Engineer: The target is a hydrolase from Eubacteriales, possibly a single domain of it, with this sequence: MIKAVLFDMDGLMFDTERLWDTLWEPACEALGLRMPEDLDAFYAGGRGLAGVKLNEHIRKFFPQADPQVIVEKIWELAEERFTQGVPCKPGLAELLETLEEKKLPRIVASSSPRALILKNLETTGMARYFDQVVCGADVRHSKPAPDIFLEAARRLGVDIRDCLVLEDSFNGVRAGHAAGAVTVMVPDIAQPNEEIRALYSRCCKDLFEVRQLLLDGQF

The starting design is a 65-residue minibinder: MVARYLARDEEGKEYVLIYEDGILRLYDADNLDEPLIVVKASENSYLYRIFFWQKVYGWVSVREI

Where do they meet?

Analyst: Mainly along the binder's first helix. Its Y48, F51 and F52 lie against a hydrophobic surface that includes the target's W20, W75, F82 and L116, while its R49 and K55 form salt bridges with target E72 and E17. Every structure and binding outcome here comes from computation, with nothing measured.

Engineer: The first round is Y48→F + F52→V. What happens?

Analyst: Predicted binding is weaker, so the starting design remains the incumbent. Binder Y48 hydrogen-bonds to target N120 and T123, and phenylalanine lacks the hydroxyl for that. Binder F52 rests against target W20, V71 and W75, a space valine would fill less fully. Either loss could matter, but the variant has no reliable placement to inspect.

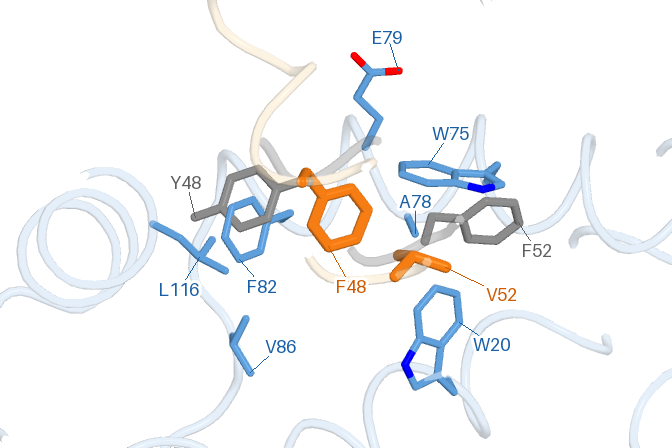
Y48→F + F52→V near target W20, W75 and F82, with old side chains gray, new ones orange and target residues blue. Dashes in these pictures mark polar contacts in a single prediction; the description keeps to bonds found in a majority of the models.

Engineer: What about L47→P + K55→H?

Analyst: Predicted affinity falls. Besides its salt bridge, binder K55 lies along target W20 and L54 and hydrogen-bonds to the backbone of target L49. Histidine is shorter and mostly neutral, while proline could disturb the helix where binder L47 meets target A115. Both explanations are inferences, since the new pose is uncertain.

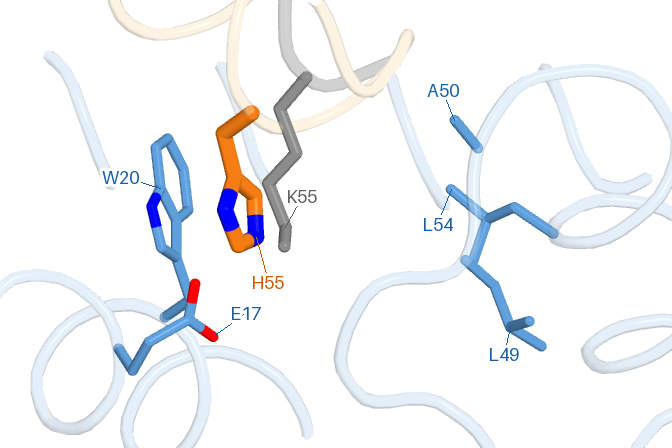
K55→H beside target E17, W20, L49 and L54.

Engineer: And R49→E + K55→F?

Analyst: That is a far poorer predicted binder, with no dependable pose. Both salt-bridging side chains are gone. Glutamate would put a negative charge near target E72, and phenylalanine offers target E17 no partner.

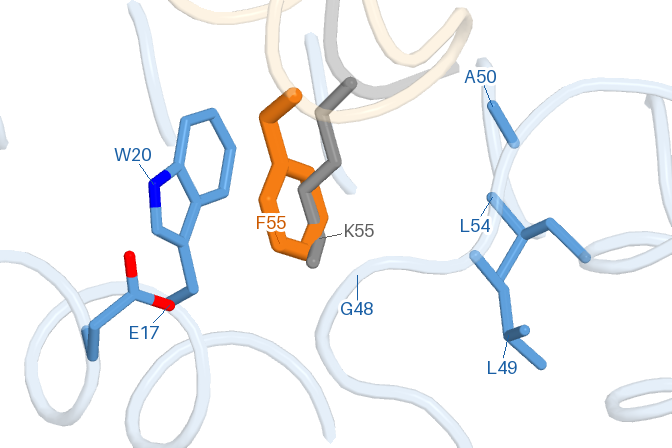
K55→F with target E17, W20 and L54.

Engineer: How does K55→L + G58→L fare?

Analyst: Predicted binding is greatly reduced. Leucine at 55 keeps some of lysine's hydrocarbon but loses the charged tip. Binder G58, in a loop, only grazes target A50 and G51, and a side chain there might crowd them or strain the loop. The variant cannot be placed reliably.

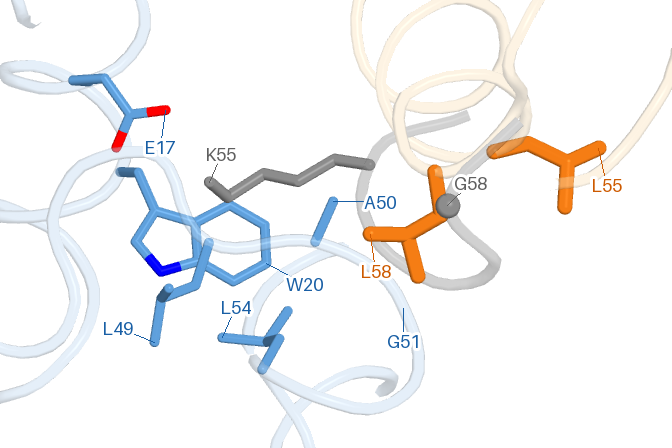
K55→L + G58→L laid onto the earlier design's pose, near target E17, W20, A50 and G51.

Engineer: What does Y5→F + E64→D do?

Analyst: Predicted affinity rises, and this becomes the incumbent. Both positions are on binder strands. Y5 only brushes target P113, whereas F5 settles against it. E64 has no steady contact, but the shorter D64 meets target P113 and R114 and hydrogen-bonds to the backbone of R114 and A115. Those two begin a target helix, where exposed amides plausibly suit a carboxylate. Binder L47 also gains contact with target K119. The credit belongs to the pair, as neither substitution appears alone.

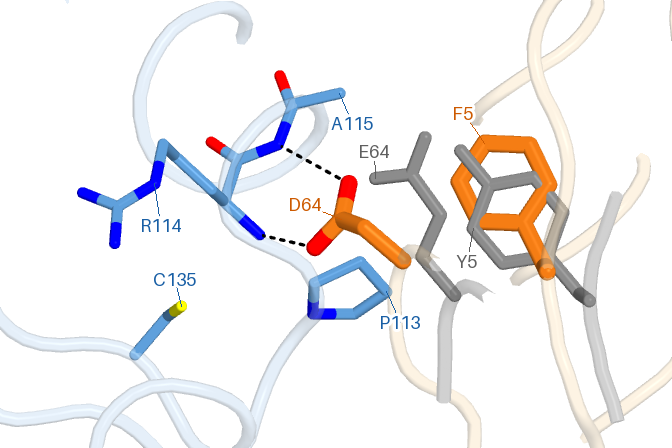
E64→D + Y5→F around target P113, R114 and A115.

Engineer: On that background, what about S45→P + F52→Y + Y57→R?

Analyst: Predicted binding is much weaker, and the pose is unresolved. Proline would remove the hydrogen bond from binder loop residue S45 to target E79. Tyrosine at 52 would bring a hydroxyl into the hydrophobic patch around target W20, V71 and W75. Arginine adds charge at helix position 57, which has only marginal contact.

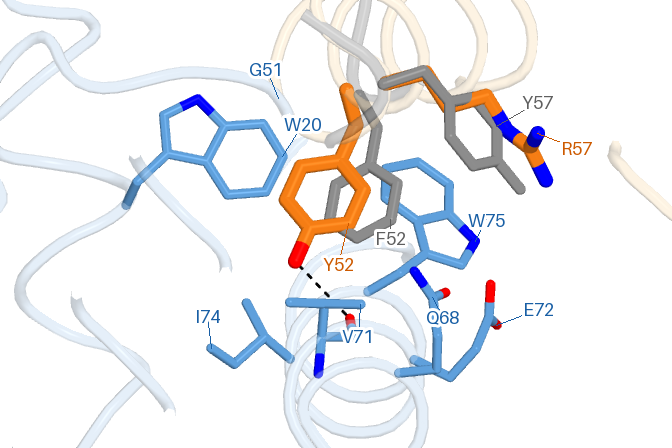
F52→Y + Y57→R near target W20, Q68, V71 and W75.

Engineer: How about G58→T + V62→N?

Analyst: Predicted affinity falls sharply. Binder V62 sits on a strand against target P113, and polar asparagine probably suits that ring less well. Threonine may also restrict a loop that needs glycine's flexibility. There is no trustworthy pose to check either idea.

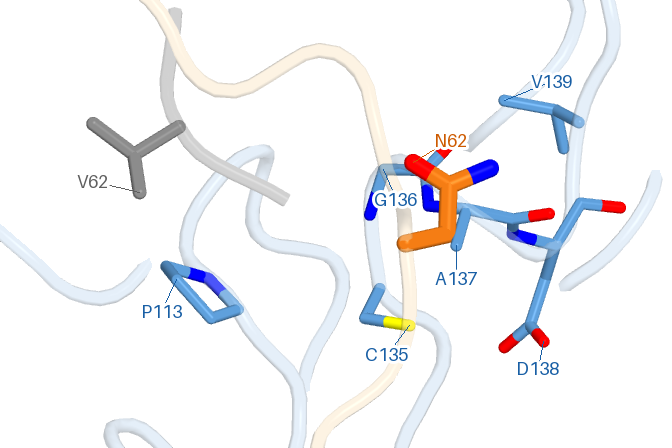
V62→N laid onto the earlier design's pose, near target P113, C135 and G136.

Engineer: What comes of Y48→H + R49→W + V62→T?

Analyst: A much poorer predicted binder, whose placement is uncertain. Histidine offers less surface than binder Y48 to target W75, F82 and L116, and may not reach N120 and T123. Tryptophan cannot keep the salt bridge to target E72, and threonine adds polarity beside target P113.

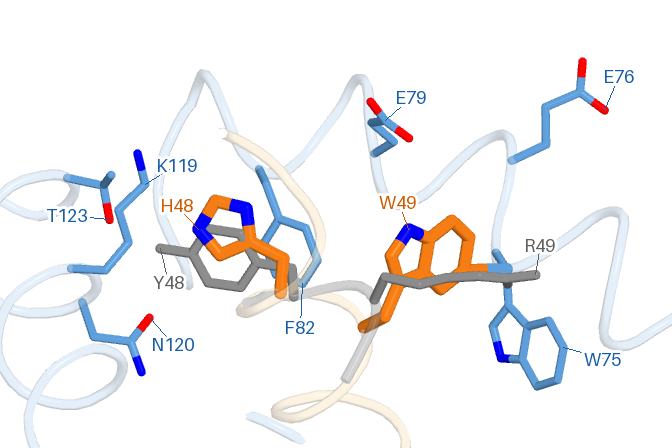
Y48→H + R49→W among target W75, F82, N120 and T123.

Engineer: And L47→F + Y48→M + F52→G?

Analyst: Predicted binding is far weaker, with no settled pose. The binder helix loses both rings that contact target W75, and glycine may loosen the helix itself. A new ring at 47, where leucine meets target A115, L116 and K119, is not enough to compensate and might add crowding.

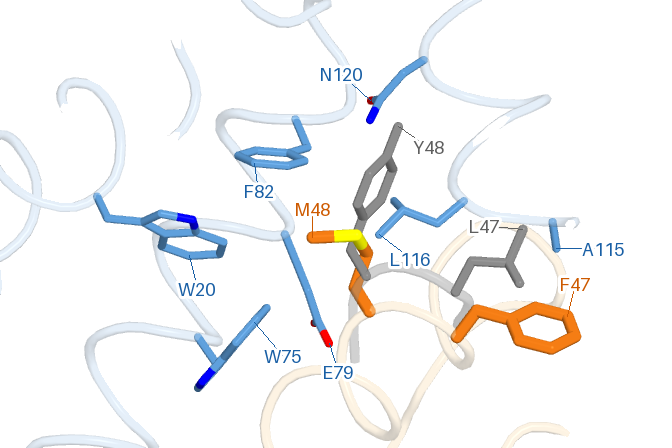
Y48→M + L47→F near target W75, F82, A115 and L116.

Engineer: The next round is I37→K + N44→K + S45→T. How does it compare?

Analyst: Predicted binding is improved, and all three substitutions join the incumbent. Binder strand position 37 has no steady contact before or after. In the loop, K44 gives up asparagine's hydrogen bond to target K119, while T45 keeps serine's bond and packing with target E79. Binder Y48 also loses contact with target T83. These contacts do not explain the gain.

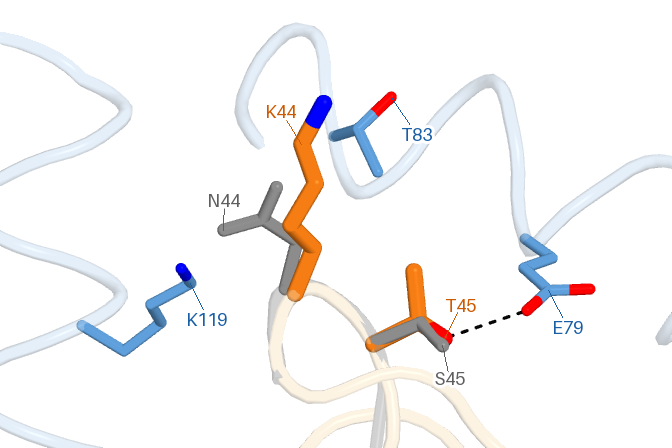
S45→T + N44→K beside target E79, T83 and K119.

Engineer: What about K55→S + V56→A?

Analyst: Predicted affinity drops steeply, and the binder's position is unclear. Serine is uncharged and probably too short to replace lysine against target E17, W20 and L54. Binder V56 only skims target G51 and L54 in the incumbent, so losing K55 is the likelier cause, though it is not isolated.

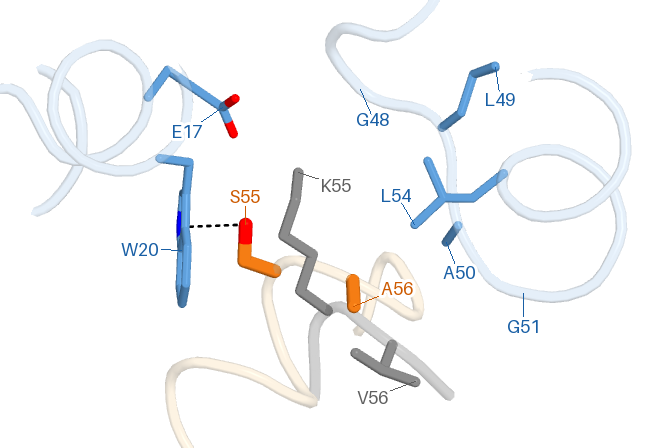
K55→S + V56→A near target E17, W20, G51 and L54.

Engineer: And F51→M + Y57→F?

Analyst: This is a better predicted binder and the new incumbent. Binder M51 touches the same target residues as F51, namely T16, F82 and L116, and position 57 still only grazes target G51. Flexible methionine may fit that space more comfortably, but the contacts show no clear reason, and either substitution could be responsible.

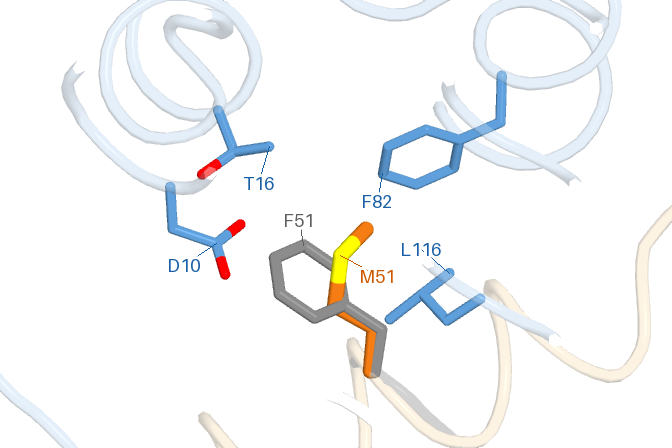
F51→M among target T16, F82 and L116.

Engineer: How does F5→Y + E20→K + D64→E do?

Analyst: Predicted binding is reduced. Binder Y5 still rests on target P113, and strand position 20 makes no steady contact either way. Binder E64 keeps the hydrogen bond to the backbone of target R114 but loses the one to A115, along with the packing against P113 and R114. That suggests glutamate is too long here, although the other substitutions may contribute.

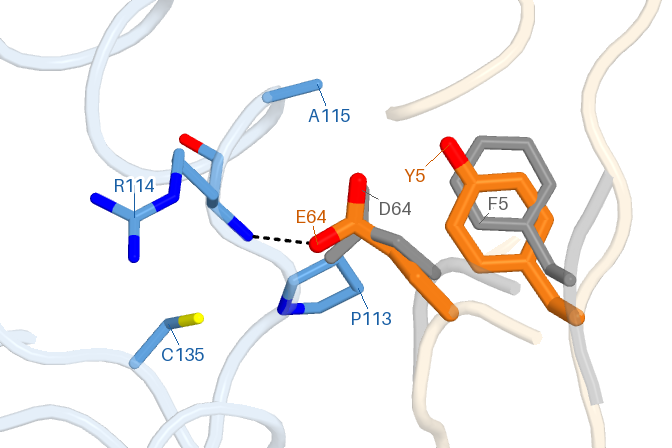
D64→E + F5→Y around target P113, R114 and A115.

Engineer: What about R63→F + D64→V?

Analyst: Predicted affinity falls. Binder R63 hydrogen-bonds to the backbone of target G136 and V139, whereas F63 makes no lasting contact. Binder V64 loses aspartate's hydrogen bonds and only brushes target P113, which binder F5 also stops packing against. Exposed target backbone seems to favor polar partners on this strand.

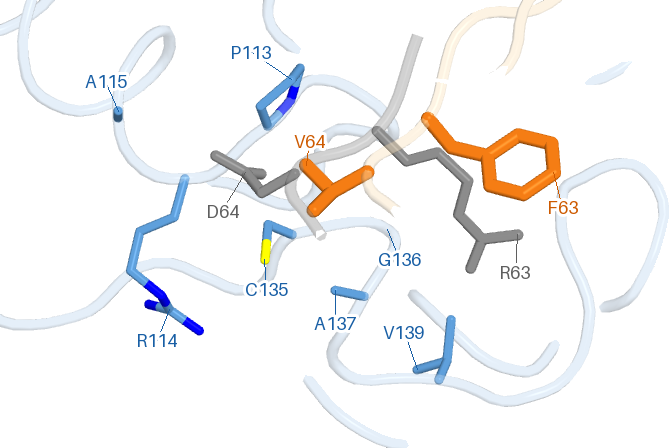
D64→V + R63→F near target P113, R114, A115, G136 and V139.

Engineer: And F52→Q + F57→L + D64→E?

Analyst: Predicted binding is much weaker, so the incumbent stays. With no reliable pose, the reasons are inferred. Glutamine puts a polar group where binder F52 meets target W20, V71 and W75, and glutamate may again fit poorly at 64. Binder F57 has little direct contact to lose.

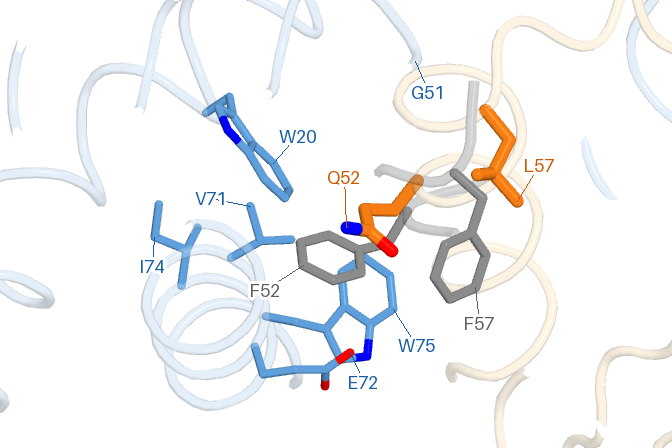
F52→Q + F57→L near target W20, G51, V71 and W75.

Engineer: Which design is best overall?

Analyst: The one carrying Y5→F + I37→K + N44→K + S45→T + F51→M + Y57→F + E64→D. Its predicted binding is far stronger than the starting design's, and its interface is modelled with confidence. Its sequence is: MVARFLARDEEGKEYVLIYEDGILRLYDADNLDEPLKVVKASEKTYLYRIMFWQKVFGWVSVRDI

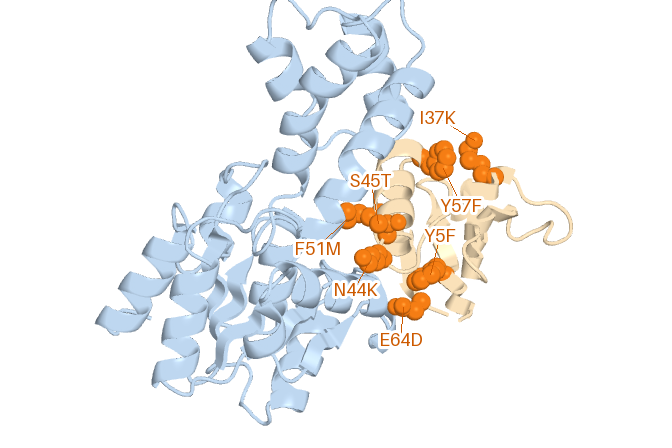
The final complex, with the target pale blue, the binder pale orange and side chains that differ from the start as orange spheres.

Engineer: So what does this target want from a binder?

Analyst: The predictions favor a helix with a hydrophobic face flanked by positive charges. On the binder, that means Y48 for both packing and hydrogen bonds, F52 against target W20, V71 and W75, and nonpolar L47, M51 and V56 alongside. Long, basic R49 and K55 pair with target E72 and E17, and a small hydroxyl side chain at binder position 45 serves target E79.

They also favor a second patch on the binder's strands, with nonpolar F5 and V62 against target P113, R63 bonding to the backbone of target G136 and V139, and short, acidic D64 bonding to that of target R114 and A115.

Because the substitutions come in groups, each preference is an inference. With that limit, the predictions argue against replacing the binder's R49 or K55, shrinking its rings at 48 and 52, adding polarity at 52 or 62, putting proline at 45 or 47, adding bulk at G58, or trading D64 for a longer or nonpolar side chain.